# Minibinder substitutions against a hemerythrin-like protein

The target is a hemerythrin-like domain-containing protein from the unclassified Parcubacteria group.

Target sequence: MSIISEFMNKEHAQLDDLWLNFLELCEDLEAFTRTSELFDKYKTMLLVHMKLEDEYLFPRVSQHLGFEDDAPLIARARDDHKVLLKLLALTEEAFLKQDIERILLVGNNFKQASIKHHERESEIQYPVSDKFISEDEWLEILVSVCDQPKDL

Starting binder: QKLDEKFKAIIKYLIFKYILAFPSKFSEKHIDDQVEFFMEFIFSKYPEIKSEKYDKEELPKYIKEAIKEVLKEIKQ

In silico complex, binder last:
């Protein structure tokens, strides 16, 4: 059963589409207010997605694999998240300065890093999650993310 | 027949994510329109929920309750 992979890949498709739209709008500063709202919405949705993974899903996967700390495949995904968050912050900084050339440069680097990270998760972390995380555990994870909005 | 718990969890997560991402577009004032929005969005993403056998009044009732709960938690 691939319930986690299907759910999370739908999340990735939505995130990727929002980022593409953000970059397209950045080519036209006349839309800056709408572009700022889109950036903030992307950031919120990305942080919720990463919270689900880093705080709920991945710790349980590591436990099922027999690790007290992160399993190696999970540590890899966390490192990817750190790189993505750094690139996101650099894009945000450039966006706030309205430096279009830098927004598009760093934002396209973020896009490429995101695509590679999503591909790794689709091929490795999500199939492993499908194998080891029960449906009941998955439902508990989804609900638990919603119970702590203040961490975002 | 009751709505499957797996769909309830998915629905609440989606409502939570979207209200967090678009807080100015959601309020209790227009809740019936928001229930209709989420029903259409959920059916688009999870068409199997539309074809499941359950009391059809349960879905909009659950969505309405979930919207209210999420708004209360976010706007504390």
């Amino acid at each position: 059963m691939s319930i986690i992979s299907e759910f999370m890949n739908k999340e990735h498709a939505q995130l990727d589409d929002l980022w593409l739209n953000f970059l397209e709008l950045c080519e036209d500063l006349e839309a800056f207010t709408r572009t700022s709202e889109l950036f903030d919405k992307y950031k919120t949705m990305l942080l919720v997605h990463m919270k689900l993974e880093d705080e709920y899903l991945f710790p349980r996967v590591s436990q099922h694999l027999g690790f007290e700390d992160d399993a190696p495949l999970i540590a890899r995904a966390r490192d990817d998240h750190k790189v993505l968050l750094k690139l996101l912050a650099l894009t945000e900084e450039a966006f706030l300065k309205q430096d279009i050339e830098r927004i598009l440069l760093v934002g396209n680097n973020f896009k490429q890093a995101s695509i590679k990270h999503h591909e790794r998760e689709s091929e490795i972390q999500y199939p492993v999650s499908d194998k080891f995380i029960s449906e009941d555990e998955w439902l508990e994870i989804l609900v638990s993310v919603c119970d702590q909005p203040k961490d975002l | 027949q009751k709505l499957d718990e797996k769909f309830k969890a998915i629905i609440k997560y989606l409502i939570f994510k979207y209200i967090l991402a678009f807080p100015s577009k959601f309020s209790e004032k227009h809740i019936d329109d928001q229930v209709e929005f989420f029903m259409e969005f959920i059916f688009s993403k999870y068409p199997e929920i539309k074809s499941e056998k359950y009391d059809k009044e349960e879905l909009p009732k659950y969505i309405k309750e979930a919207i209210k709960e999420v708004l209360k938690e976010i706007k504390q």

None of these binders has been made or assayed, so all structures and effects on binding are predictions.

## The face of binder helix 1

The first variant is Y13F. Binder Y13 lies against target F7, V48, L52, L142 and C146, and it also touches and hydrogen bonds to target E11. The predicted effect is positive, and this variant becomes the parent. F13 keeps the nonpolar neighbours and adds target V145, while the E11 hydrogen bond goes, along with a contact between binder Y46 and target F7. Burying a hydroxyl means stripping water from it, and in such a greasy site one hydrogen bond probably does not repay that cost.

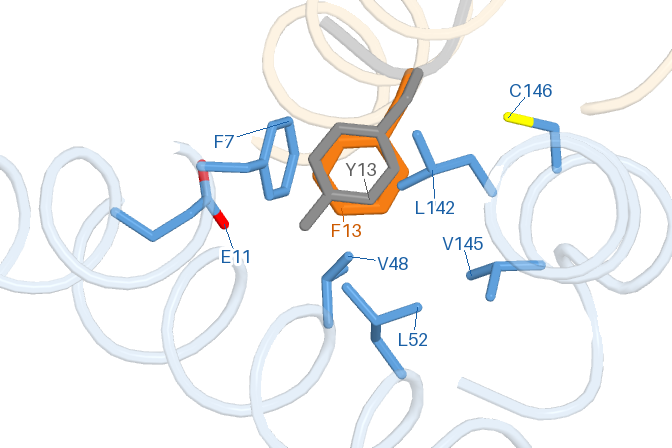
Y13F among target F7, E11, V48, L52, L142, V145 and C146, with the old side chain in gray, the new one in orange and target residues in blue. These views use one predicted model apiece and draw its polar contacts as dashes; a bond that most other predictions lack is treated as absent in the text.

Next come F16W and K25Q together. Binder F16 rests on target V48, C146, P149 and L152, whereas K25, in the loop after helix 1, only grazes target E37. The pair is predicted to bind more weakly than the parent and is dropped. W16 picks up target V145 but loses L152, and Q25 has no lasting contact. The larger ring may fit less well, though the loop substitution could share the blame.

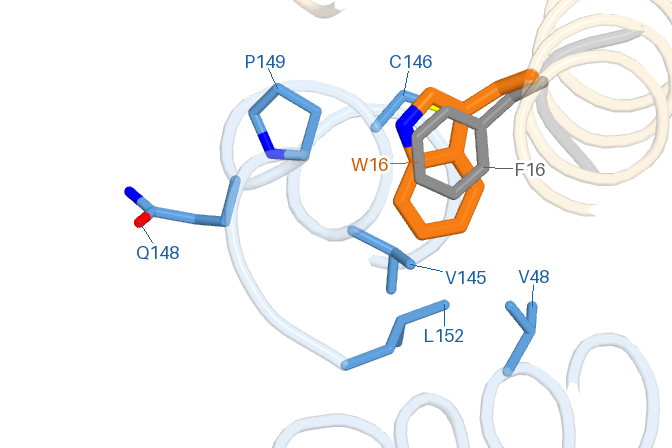
F16W beside target V48, V145, C146, P149 and L152.

K17Y replaces a binder lysine that forms a salt bridge with target E11, hydrogen bonds to Q14 and lies along M45 and V48. The modelled interaction gets much weaker, so K17 stays. The tyrosine still touches E11, M45 and V48 and finds a hydrogen bond to the M45 backbone, but it cannot form the salt bridge. Its binder neighbours suffer too: F16 loses target V48, and Y18 loses Q14 and M45. Lysine likely suits this spot because it offers a flexible nonpolar stem with a charged tip.

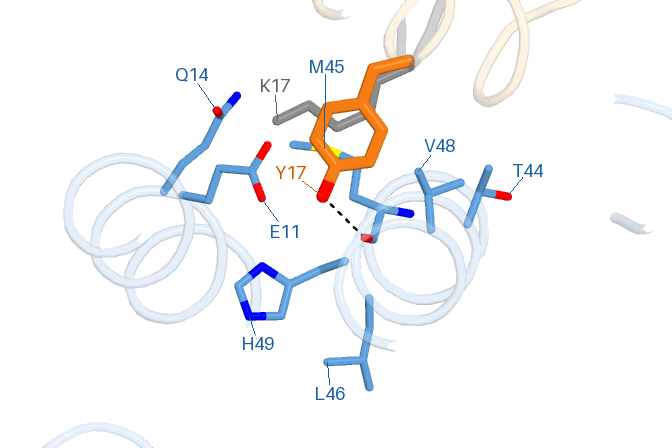
K17Y with target E11, Q14, M45 and V48.

Another variant combines K6E and L20I, toward opposite ends of helix 1. Binder K6 leans on target I3 and L139, and L20 on target T44 and L152. The predicted effect is strongly negative, and neither substitution is kept. The binder's position becomes too uncertain to read new contacts from. Either the charge reversal or the branching of isoleucine close to the helix backbone could be responsible.

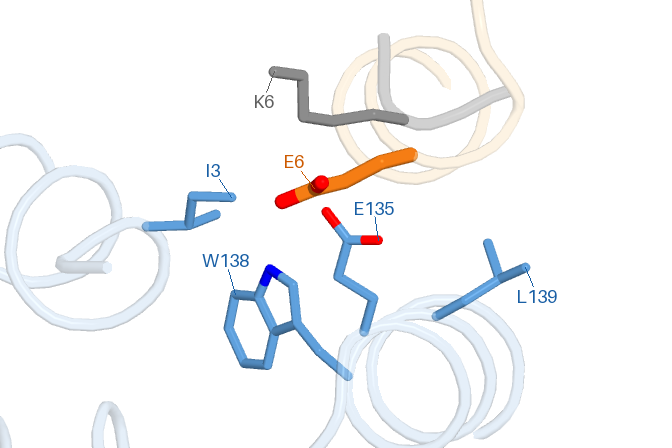
K6E near target I3, E135, W138 and L139.

## Binder helix 2

K45I changes a helix 2 residue whose only contact is a backbone hydrogen bond with target K10. This variant is predicted to bind more tightly and takes over as the parent. I45 keeps that bond and also settles against target K10 and Q14. Elsewhere, binder F16 gains target V145, while binder K17 and Y18 give up their hydrogen bonds to Q14. The likely benefit is that a positive charge next to the target's lysine is replaced by a nonpolar group that can cover its stem.

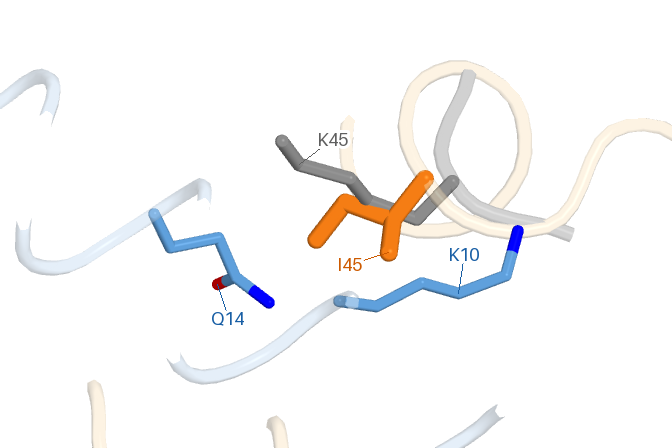
K45I next to target K10 and Q14.

## Helix 1 from the N-terminus inward

K6E is now tried alone, with the parent's K6 still lying on target I3 and L139. Again the modelled interaction gets much weaker, and the lysine is retained. No reliable binding arrangement emerges, so K6E is damaging even without L20I. Glutamate has a shorter nonpolar stem to offer, and it probably also brings negative charge too near the acidic target stretch around E135.

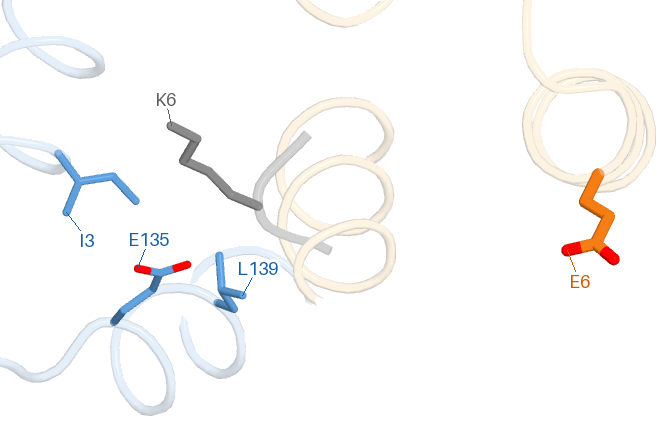
K6E overlaid on the parent's pose, with target I3, E135 and L139.

One helical turn along, I10R replaces a binder isoleucine that sits against target F7. The variant is predicted to bind far more weakly and is discarded. Its placement on the target is unresolved. A plausible reason is that a long, charged side chain is a poor cover for the aromatic ring that binder F13 also touches.

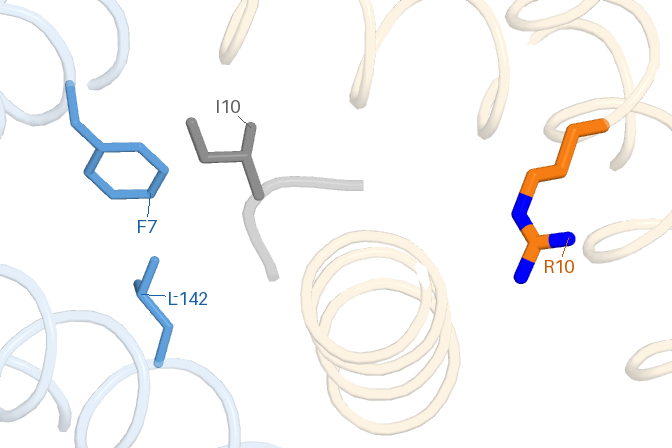
I10R superimposed on the parent's pose, near target F7 and L142.

K12R exchanges one basic residue for another. Binder K12 lies on target C146 and forms a salt bridge with D147. The predicted effect is negative, so the parent stands. R12 only brushes those residues, binder F16 loses target V145, and binder E73 ends up near the like-charged target D147. Charge alone seems insufficient here, and the broad, flat end of arginine may not fit where the lysine does.

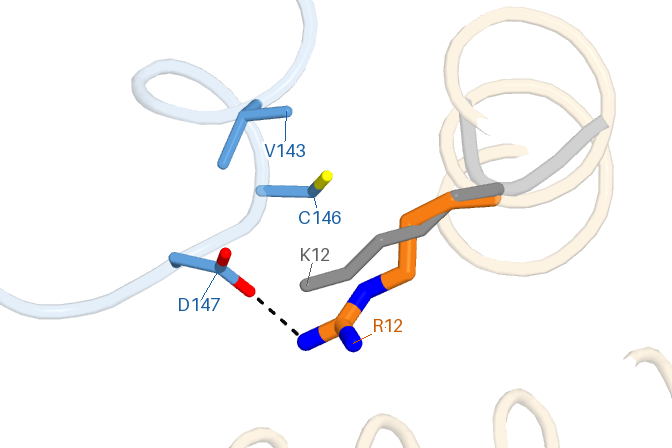
K12R with target V143, C146 and D147.

E5H, F13I and K17R arrive together, all in helix 1. Binder E5 has only a glancing contact with target L139, F13 fills the patch of target F7, V48, L52, L142, V145 and C146, and K17 pairs with target E11 while touching M45 and V48. Binding is predicted to be much weaker, and all three are dropped. There is no trustworthy pose to inspect. Losing the ring at position 13 is a reasonable suspect, but its effect cannot be separated from the others.

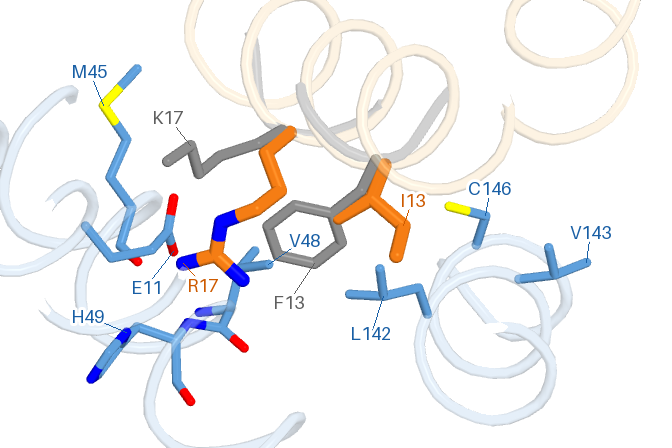
F13I and K17R laid onto the parent's pose, with target E11, M45, V48, L142 and C146.

The following variant pairs D4Y with F13M. Binder D4, in the loop before helix 1, sits near the like-charged target E135, and F13 occupies the same nonpolar patch as before. The modelled interaction weakens sharply, leaving the parent unchanged. Here too, where the binder would sit is unclear. Flexible methionine may fill the patch less well than a flat ring, which would fit the F13I variant, although D4Y could also contribute.

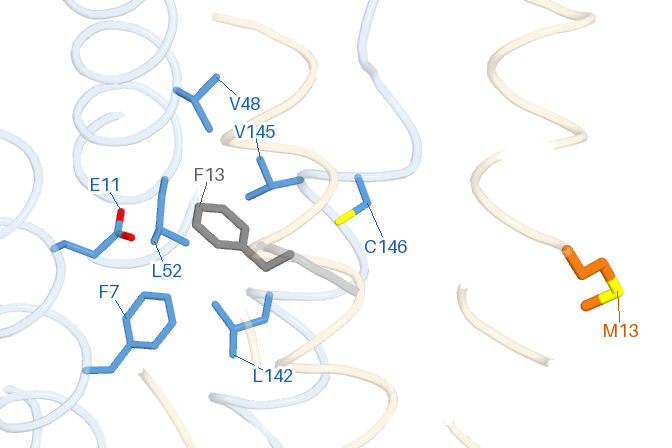
F13M placed on the parent's pose, among target F7, V48, L52, L142, V145 and C146.

L14R alters a helix 1 leucine that only skims target E11 and Q14. The predicted effect is large and negative, and the substitution is not kept. Yet R14 lies against E11, forms a salt bridge with it and hydrogen bonds to Q14, while binder F16 loses target L152. These contacts do not explain so big a drop. Competition with binder K17 for E11 is one possibility, and new polar contacts are clearly no guarantee of a better prediction.

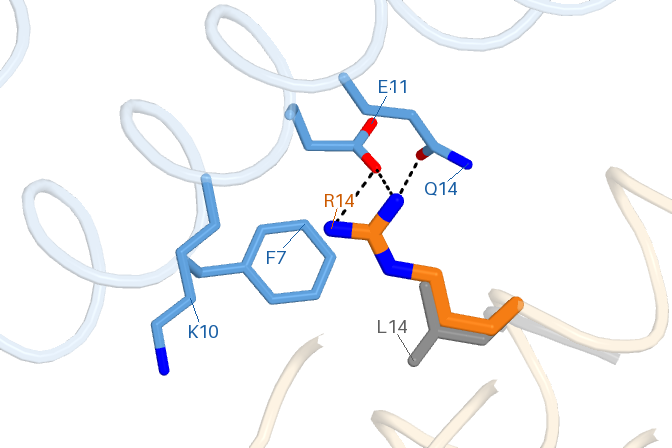
L14R beside target F7, K10, E11 and Q14.

With A9R, the residue replaced is a helix 1 alanine whose methyl group meets target L139 and L142. This variant is predicted to bind much more weakly, so alanine remains. The complex no longer takes up a well-defined arrangement. The two helices probably approach too closely here for arginine, and the leucines offer nothing to balance its charge.

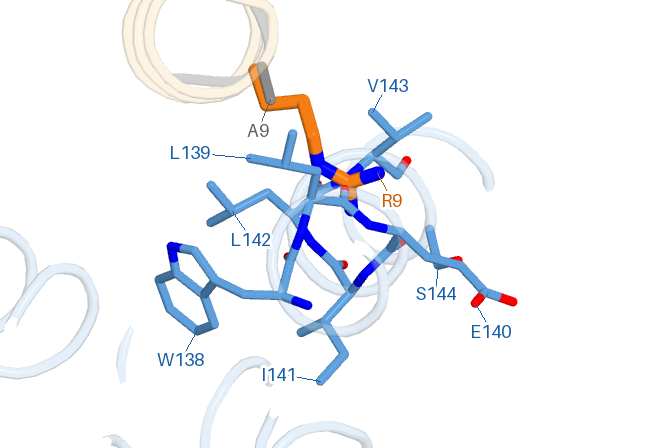
A9R overlaid on the parent's pose, facing target L139, L142 and V143.

## The rim of the interface

Y18F removes a hydroxyl farther along helix 1. In this parent, binder Y18 lies on target K41 and M45 and hydrogen bonds to K41. The modelled interaction gets weaker, and the tyrosine is kept. F18 touches the same residues but loses the hydrogen bond, and binder K17 regaining its bond to target Q14 does not make up the difference. Compare Y13F: the same chemical change has the opposite result, presumably because this hydroxyl sits in more polar surroundings where it is useful.

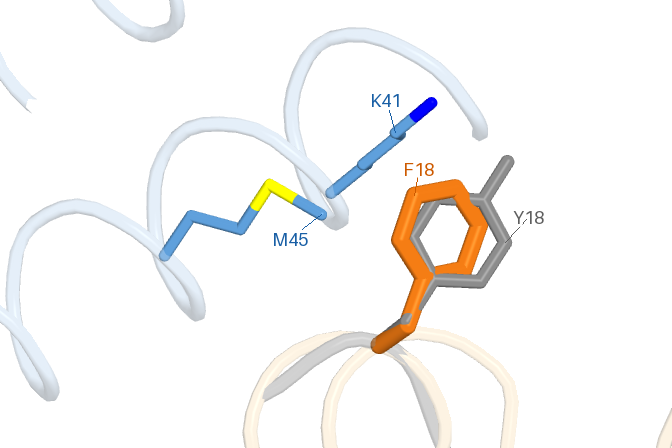
Y18F against target K41 and M45.

E5K, F37Y and E73K span three binder helices. E5 in helix 1 grazes target L139, F37 in helix 2 has no regular target contact, and E73 in helix 4 touches target P149. The predicted effect is positive, and all three pass into the new parent. K5 forms a salt bridge with target D136 and lies on L139, and K73 forms one with target D147, although binder E69 now comes near that aspartate too. Y37 stays off the target. Better charge matching with this acidic part of the target is the likely explanation, but no single substitution can be credited.

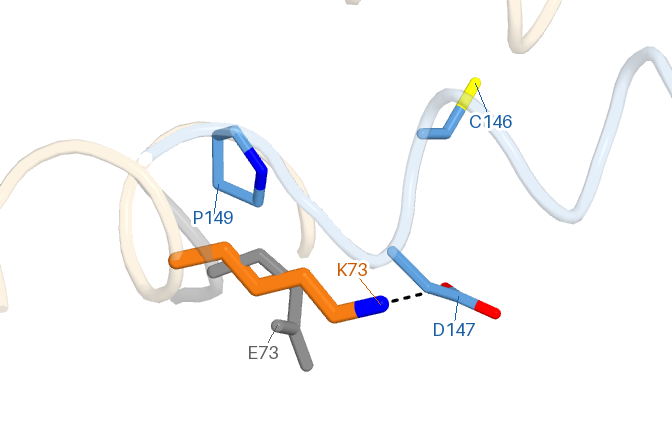
E73K near target C146, D147 and P149.

D4S and F22E change the loops at either end of helix 1. Binder D4 is still close to target E135, and F22 rests on target K41. Together they are predicted to bind more tightly, and both are carried forward. S4 has no steady target contact, so the pairing of like charges is gone. E22 still touches K41 and adds a salt bridge to it, and binder K17 hydrogen bonds to target Q14 again. Relieving repulsion and adding attraction could each help, in unknown shares.

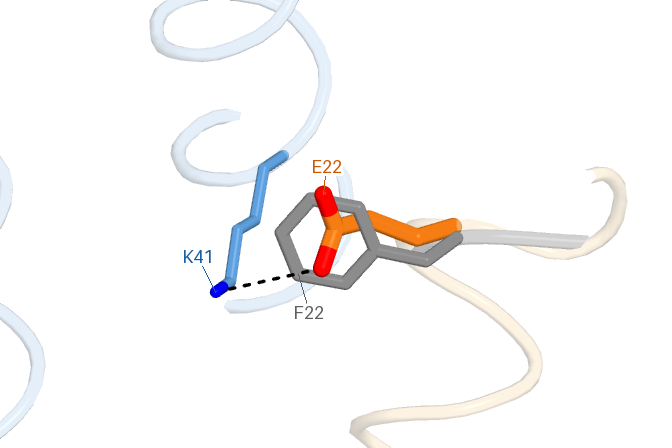
F22E beside target K41.

L14A shortens the binder leucine that lightly touches target E11 and Q14. Predicted binding is essentially unchanged, and the parent keeps its leucine. A14 has no consistent target contact, and binder K17 loses target V48. Leucine therefore seems to add little here, which suggests that L14R suffers from what arginine introduces more than from what it replaces.

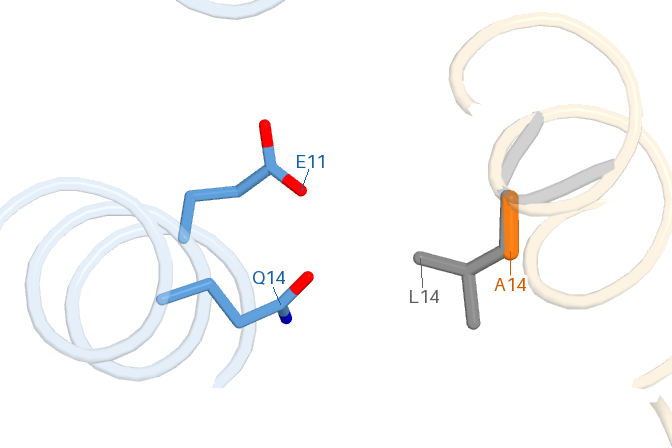
L14A with target E11 and Q14.

## What this target wants from a binder

The best design carries D4S, E5K, Y13F, F22E, F37Y, K45I and E73K. It is predicted to bind far more tightly than the starting binder, and its modelled interface is well defined.

Final binder: QKLSKKFKAIIKFLIFKYILAEPSKFSEKHIDDQVEYFMEFIFSIYPEIKSEKYDKEELPKYIKEAIKEVLKKIKQ

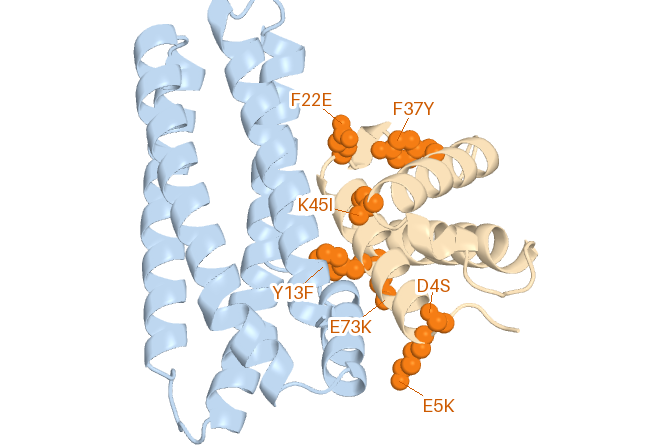
The whole final complex, with the target in pale blue, the binder in pale orange and side chains that differ from the start as orange spheres.

The predictions favor a helix with a nonpolar centre. Binder position 13 does best as phenylalanine, set among target F7, V48, L52, L142, V145 and C146. Around it, the best design keeps a small A9 against target L139 and L142, I10 on F7, F16 on V145, C146 and P149, and L20 on T44 and L152. From helix 2, isoleucine at 45 is preferred over lysine beside target K10 and Q14.

Around that centre, the predictions favor matched polar groups. Binder lysines belong at 6 over target I3 and L139, at 12 opposite D147 and at 17 opposite E11, and position 18 prefers to keep its hydroxyl. K5 facing target D136, K73 facing D147, E22 facing K41 and a neutral residue at 4 also look useful, though each is seen only in combination.

The substitutions to avoid, as modelled, are glutamate at binder position 6, tyrosine at 17 and arginine at 9, 10, 12 or 14. Tryptophan at 16 and isoleucine or methionine at 13 are suspect on less direct evidence, since each comes with other changes.